A leucine on one of the target's helices was the hub of this binding site, with aromatic rings and lysine side chains from the binder gathered around it. The target was an anti-sigma factor antagonist from Nostocales, and the binder was a nanobody of 115 residues. Every structure and every judgment of binding here came from computation, and none was measured.

Target sequence: MYSNVNTKIIQPSGFFDGKKGRQIHEEISKTITSDVTTILIDFQFVTFMDSSGFGTLLLTLKTVRQKKARLALCSINEQIKMILELSDTSKVFEVFPDQAAFMQTVTQY

Starting nanobody: QLQLVESGGGLVQAGGSMRLSCAASRNIDYYFVGWHRQAPGKQRELVAKIFDGFTKYADSVKGRFTISRDNTKNTVYLQMNSLKVEDTAVYYCAATDGYTGEEYWGQGTQVTVSS

Computed backbone of the complex, before any changes:
Amino acid sequence: MYSNVNTKIIQPSGFFDGKKGRQIHEEISKTITSDVTTILIDFQFVTFMDSSGFGTLLLTLKTVRQKKARLALCSINEQIKMILELSDTSKVFEVFPDQAAFMQTVTQY
Amino acid sequence: QLQLVESGGGLVQAGGSMRLSCAASRNIDYYFVGWHRQAPGKQRELVAKIFDGFTKYADSVKGRFTISRDNTKNTVYLQMNSLKVEDTAVYYCAATDGYTGEEYWGQGTQVTVSS
Repeated sequence: MYSNVNTKIIQPSGFFDGKKGRQIHEEISKTITSDVTTILIDFQFVTFMDSSGFGTLLLTLKTVRQKKARLALCSINEQIKMILELSDTSKVFEVFPDQAAFMQTVTQY
Repeated sequence: QLQLVESGGGLVQAGGSMRLSCAASRNIDYYFVGWHRQAPGKQRELVAKIFDGFTKYADSVKGRFTISRDNTKNTVYLQMNSLKVEDTAVYYCAATDGYTGEEYWGQGTQVTVSS
């Protein structure tokens, strides 16, 4: 083990709408502690995201930043990439190709 | 196969307004739909794009153009206000399937802005 950073990985599936996004936001809000400092949302099994779901993702970023934690995304598909472009948020989110790529950033000192 | 038909183009005086329509042959709720334009001798450029509740505009048209859609008619609109001579171009409707990434293009409609 190369790092004491506690990472919570969340792996939603299917259609990422406002209801699913609110549930995930609530889970993340309760999970961030002094010992859990990083949240990774793995979109590998998400097929589609609507504007309501994206709005909850922005709210989640705000919450995570207010708690001085790190939010990262991985495995986003082309449809989600197009949402990030359309909303001018491509530079706002930290995005990785997959979990393995993300894990390289938290295991090195 | 998705078909897109533009309409509403024509001649308009500078400072005037015009509305373009893009009628789709089937439901487009899960498509990214946009307007592009190509002036003579220039590269085609994105003008505006819409998906669900999100919109994006080229800097050159912000505040003057509005993209919108009517889901009951499978139609996307481009309202163009305060038109300038440099807005003269062929305007194309394009749609990208949100699930497959496949792109579809209309044949274009000419907009000519006279001084």

Residues were numbered sequentially along each chain, without an antibody numbering scheme. The leucine, Leu86, formed a hydrophobic patch with the target's Met82 and Ile83, and target loops added the rings of Phe15 and Phe48. Polar target residues, including Asp50, Ser51, Glu85 and Asp88, completed the site. The nanobody engaged it with all three binding loops, CDR1, CDR2 and CDR3. Each step made one swap in the parent, meaning the best design up to that point.

The first step, K56M, replaced a CDR2 lysine that lay against the target's Leu86, hydrogen-bonded to the backbone of Glu85 and formed a salt bridge with Asp88. When it was introduced, predicted binding declined sharply. The variant could not be placed reliably on the target. Methionine offered similar length without a charge or hydrogen-bond donor, which suggested that the lysine's tip mattered.

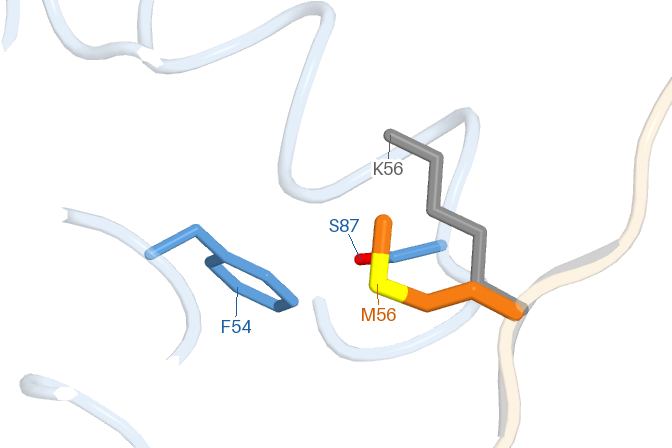
K56M with the old binder laid onto the new pose, showing the old side chain in gray, the new one in orange and target residues Phe54 and Ser87 in blue. Only one of the repeated predictions is pictured each time, with dashes for its possible hydrogen bonds; only those that persist from model to model count as bonds in the text.

D52N changed a CDR2 aspartate that hydrogen-bonded to the side chain and backbone of the target's Ser51, close to the like charge of Asp50. The predicted outcome was a decline, and the modelled pose was uncertain. Although an amide would relieve charge repulsion, the carboxylate was probably worth more as a hydrogen-bond acceptor.

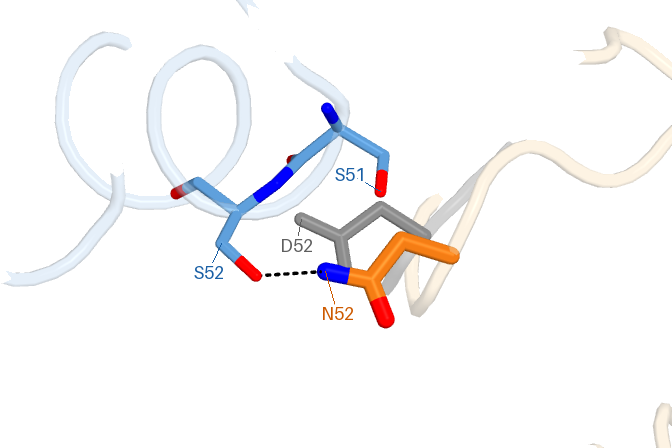
D52N with the old binder laid onto the new pose, beside target Ser51 and Ser52.

D29I put isoleucine in place of a CDR1 aspartate that had no consistent contact with the target. The computed verdict was a large gain, and this variant became the parent. Ile29 made no lasting contact either, so the contacts did not explain the result. The swap may have altered the loop's shape or eased long-range repulsion from the site's acidic residues.

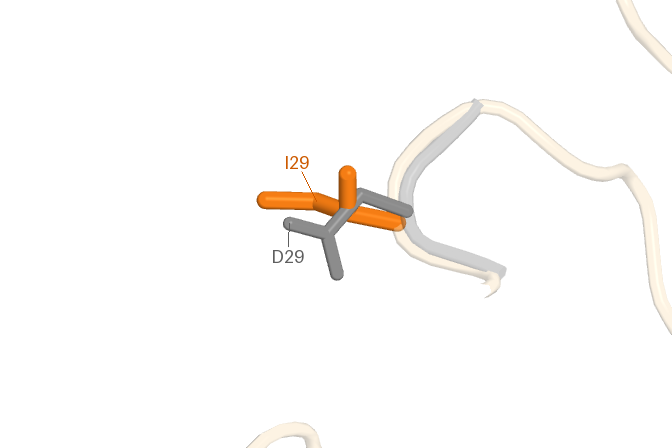
D29I, with no target residue near enough to be drawn.

F54Y added a hydroxyl to the binder's Phe54, a CDR2 ring that touched Ser51, Ile83, Leu86, Ser87 and the target's own Phe54. In this variant, modelled binding was weaker than in the parent. Tyrosine lost Ile83 but kept the other neighbors. A polar tip and extra length may have fitted poorly in this largely hydrophobic spot.

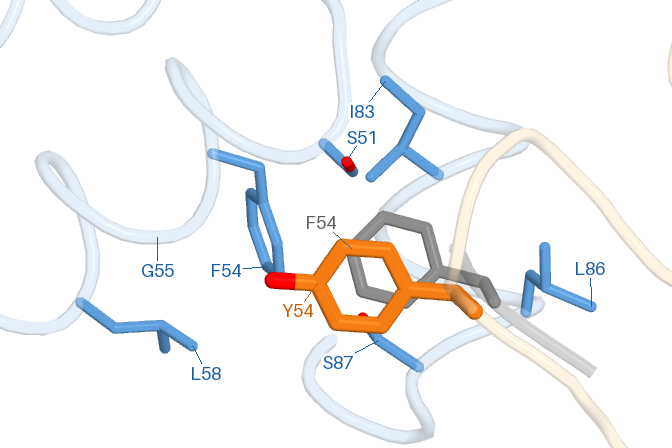
F54Y among target residues including Ser51, Phe54, Ile83, Leu86 and Ser87.

F32L exchanged a CDR1 ring that rested on the target's Gln79, Met82, Ile83 and Leu86. The swap was predicted to be strongly destabilizing for binding, and no dependable pose emerged. Leucine was still hydrophobic, so the likely shortfall was shape: a broad, flat ring could cover more of this helical surface.

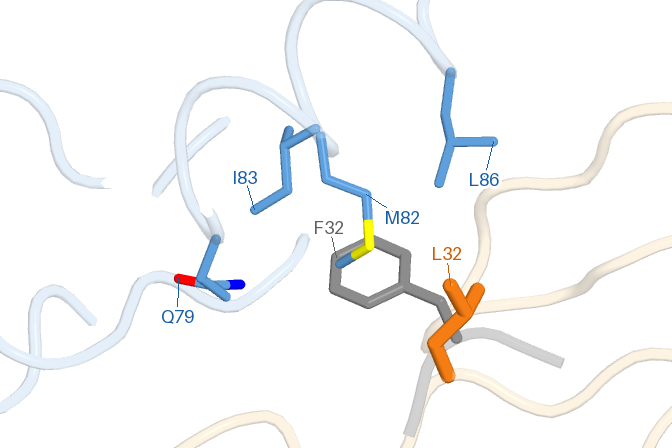
F32L with target Gln79, Met82, Ile83 and Leu86.

D52S shortened the binder aspartate that held the target's Ser51 by both side chain and backbone. The prediction flagged it as probably much looser than the parent. Serine kept the side-chain hydrogen bond but lost the backbone one, and the binder's Lys56 lost its links to Glu85 and Asp88. Taken with D52N, this suggested that aspartate's reach and charge together helped seat CDR2.

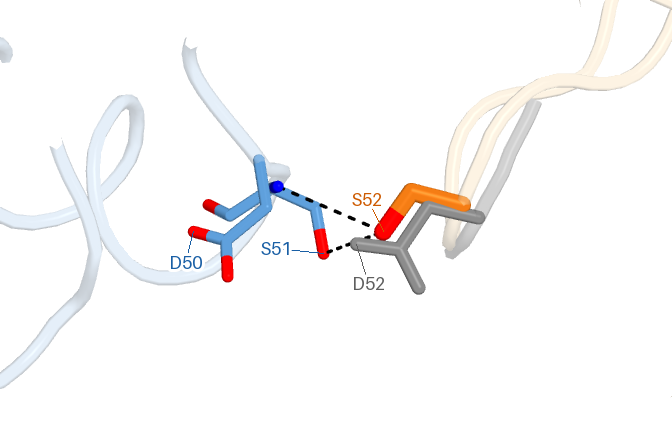
D52S beside target Asp50 and Ser51.

G98A added a methyl group to a CDR3 glycine that only grazed the target's Phe48 and Gln79. With it in place, predicted binding fell steeply. Alanine made contact with Phe48, but the binder's Tyr30 came away from Phe15 and its Phe32 from Ile83. Even this small side chain may have displaced the neighboring loop, or disfavored a backbone shape open to glycine.

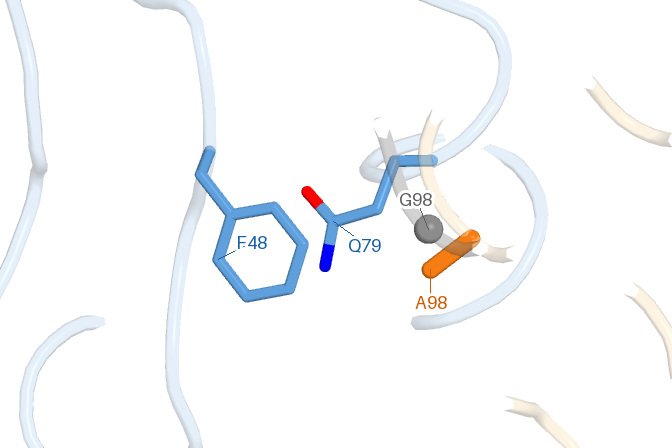
G98A next to target Phe48 and Gln79.

K56Y put an aromatic ring where the binder's lysine had engaged the target's Glu85, Leu86 and Asp88. The computed result was a drop in binding. Tyrosine merely brushed Leu86 and made neither the hydrogen bond nor the salt bridge. As with methionine, a neutral side chain seemed a poor match for this acidic part of the site.

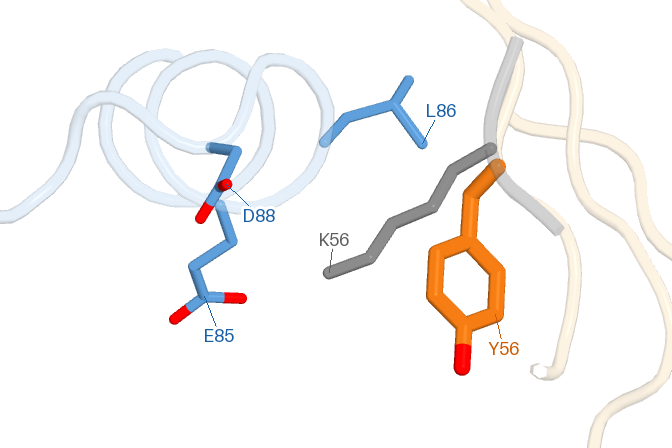
K56Y with target Glu85, Leu86 and Asp88.

T96I replaced a CDR3 threonine that leaned on the target's Met82. The predicted verdict was neutral, and the parent was retained. Isoleucine touched the same methionine. Both side chains branched next to the backbone, and that shared shape apparently sufficed with or without a hydroxyl.

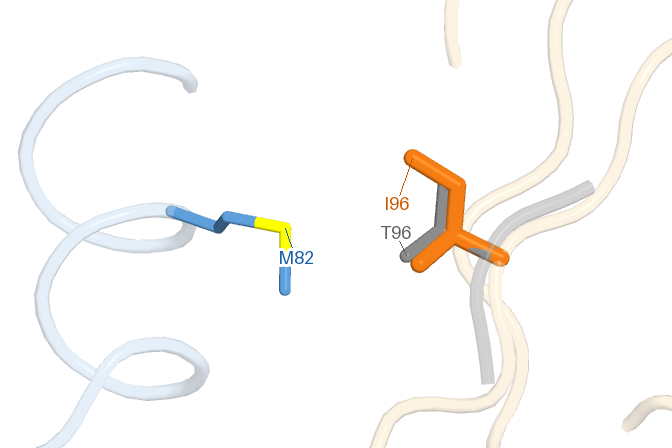
T96I beside target Met82.

Y99I exchanged the CDR3 tyrosine that sat against the target's Phe48. This variant was expected to bind far more weakly than the parent. Isoleucine still reached Phe48, so the identity of the contact did not explain the loss. A short, branched side chain may have been a poor substitute for packing between aromatic rings.

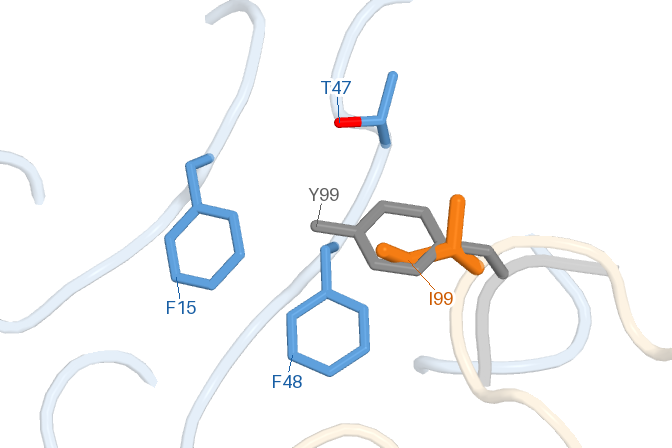
Y99I with target Phe15, Thr47 and Phe48.

Y99M replaced the same tyrosine, on the target's Phe48, with a flexible, unbranched side chain. It was computed to be destabilizing for binding. Methionine also kept the Phe48 contact, and its smaller penalty perhaps reflected an ability to mold itself to the ring better than isoleucine. Both results pointed to a preference for tyrosine's flat surface.

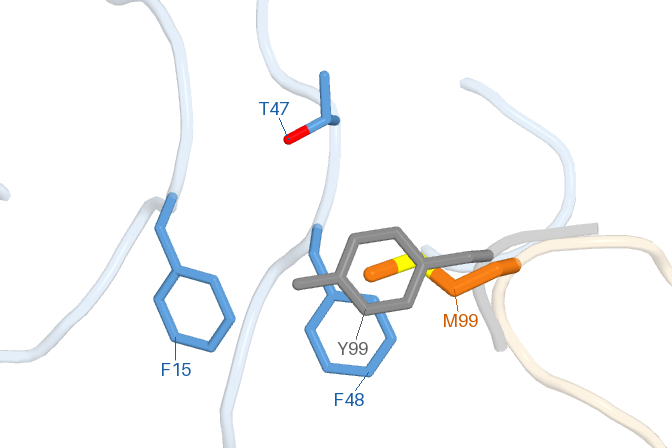
Y99M with target Phe15, Thr47 and Phe48.

F54L put leucine in place of the CDR2 ring that contacted the target's Ser51, Phe54, Ile83, Leu86 and Ser87. The prediction marked it as probably tighter, and it joined D29I in a new parent. Leu54 gave up Ile83 and Ser87 while keeping the rest, and the binder's Phe51 gained contact with the target's Asp50. Since the larger tyrosine had fared worse, a compact hydrophobic side chain plausibly let CDR2 settle more comfortably, even while touching less itself.

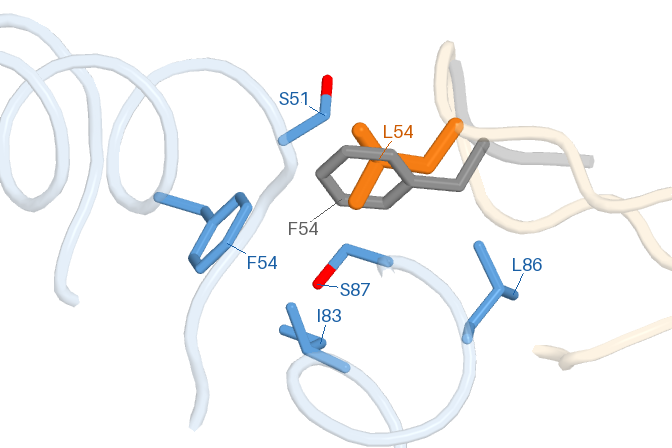
F54L among target Ser51, Phe54, Ile83, Leu86 and Ser87.

F51V shrank the binder's Phe51, which in this parent touched the target's Phe48, Asp50 and Ile83. When valine was introduced, predicted binding declined greatly, and the nanobody's placement became uncertain. Valine was probably too short to bridge the target's loop and helix as the ring had.

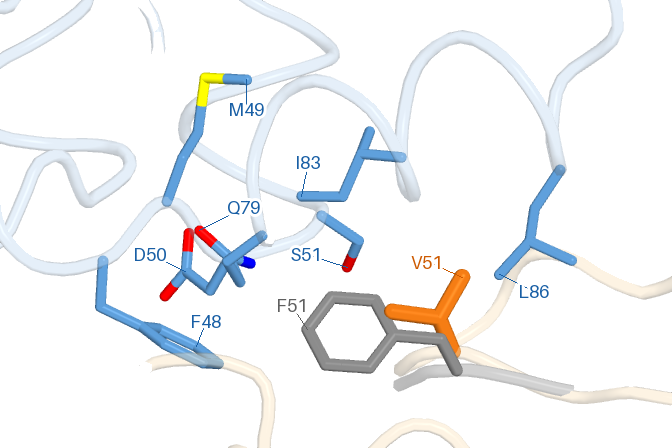
F51V with target residues including Phe48, Asp50 and Ile83.

F51W enlarged that same ring between the target's Phe48, Asp50 and Ile83. The modelled outcome was a large decline. Tryptophan kept Asp50 and Ile83 and added Met49, Ser51 and Leu86, but left Phe48. The binder's Phe32 also lost Gln79, and its Leu54 lost Ser51. The bigger ring seemed to gain contacts at its neighbors' expense, which, alongside the valine result, implied a narrow size preference.

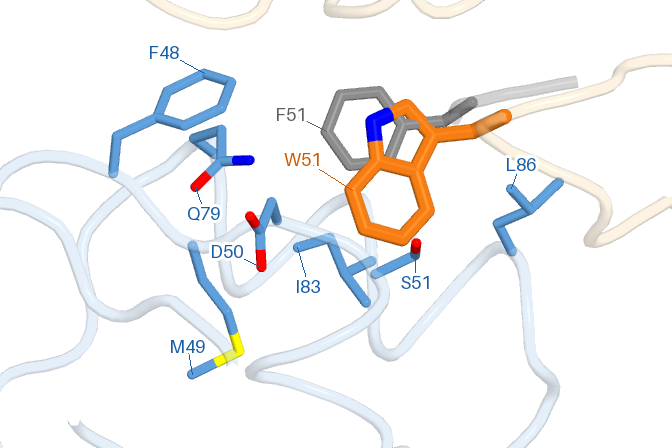
F51W with target residues including Phe48, Met49, Asp50, Ser51, Ile83 and Leu86.

G98Y placed a ring on the CDR3 glycine, which now skimmed the target's Phe48, Gln79 and Met82. The computed verdict was a heavy loss, with no trustworthy pose to inspect. Together with G98A, it suggested that this position either lacked room for a side chain or relied on glycine's backbone freedom.

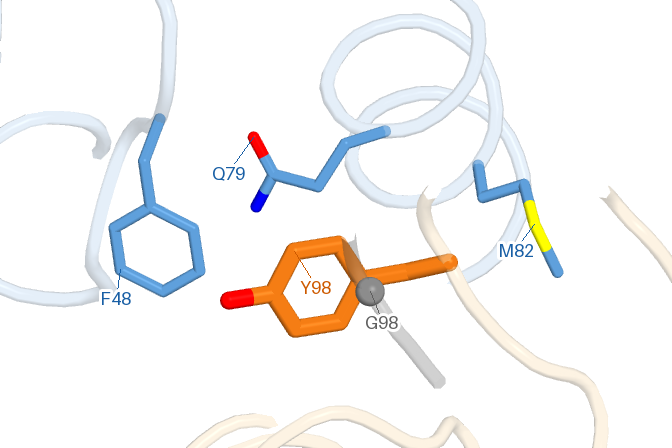
G98Y near target Phe48, Gln79 and Met82.

Y30I replaced a CDR1 tyrosine that lay against the target's Phe15 and Phe48. In this variant, predicted binding was about as strong as in the parent, and the swap was not carried forward. Isoleucine held on to Phe48 and let go of Phe15. Hydrophobic contact with Phe48 therefore appeared to be enough from this position.

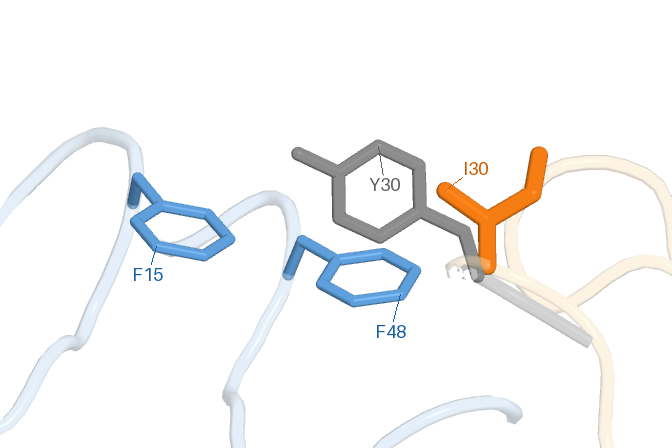
Y30I beside target Phe15 and Phe48.

G53P put proline in place of a CDR2 glycine in faint contact with the target's Ser51. It was predicted to destabilize binding severely. Proline's own contact was just as faint, but the binder's adjacent Asp52 moved away from Asp50 and traded its side-chain hydrogen bonds to Ser51 for a bond from its backbone. Proline's rigid ring probably reshaped the turn and misdirected the aspartate.

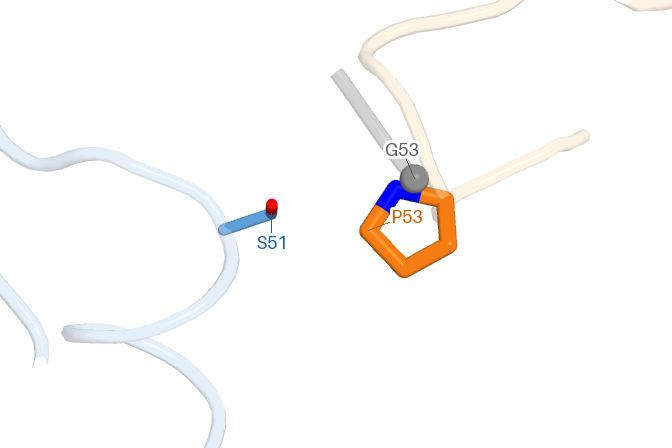
G53P next to target Ser51.

The best design overall was D29I+F54L, predicted to bind far better than the starting nanobody.

Final sequence: QLQLVESGGGLVQAGGSMRLSCAASRNIIYYFVGWHRQAPGKQRELVAKIFDGLTKYADSVKGRFTISRDNTKNTVYLQMNSLKVEDTAVYYCAATDGYTGEEYWGQGTQVTVSS

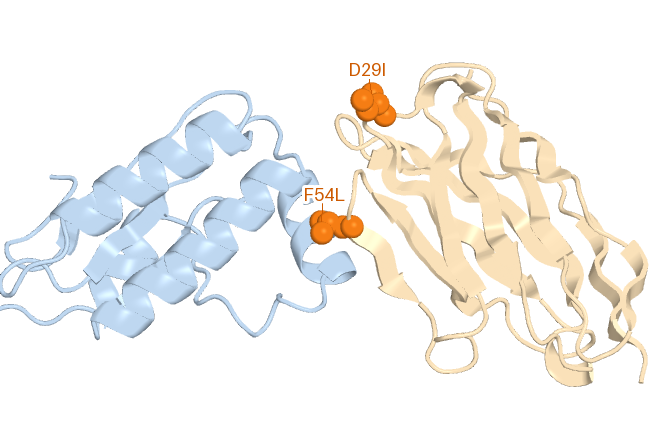
The whole final complex, with the target in pale blue, the binder in pale orange and the side chains changed by D29I+F54L as orange spheres.

The predictions favored a binder that covered the target's hydrophobic surface with closely sized side chains. On the binder, that meant phenylalanine at 32 across Met82, Ile83 and Leu86, phenylalanine at 51 between Phe48 and Ile83, and tyrosine at 99 against Phe48. Binder position 54 did better with leucine than with either ring tried, while positions 30 and 96 tolerated isoleucine without benefit. The binder's Lys49 also rested on Leu86 but was never varied. Away from direct contact, isoleucine was much preferred to aspartate at binder position 29, for reasons the contacts left open.

They also favored polar anchors in CDR2: Asp52 hydrogen-bonded to the target's Ser51 despite the nearby like charge, and Lys56 paired with the target's Asp88. The swaps to avoid were those that neutralized these anchors, removed the rings at binder positions 32 or 99, resized Phe51, or replaced Gly53 with proline or Gly98 with even a small side chain.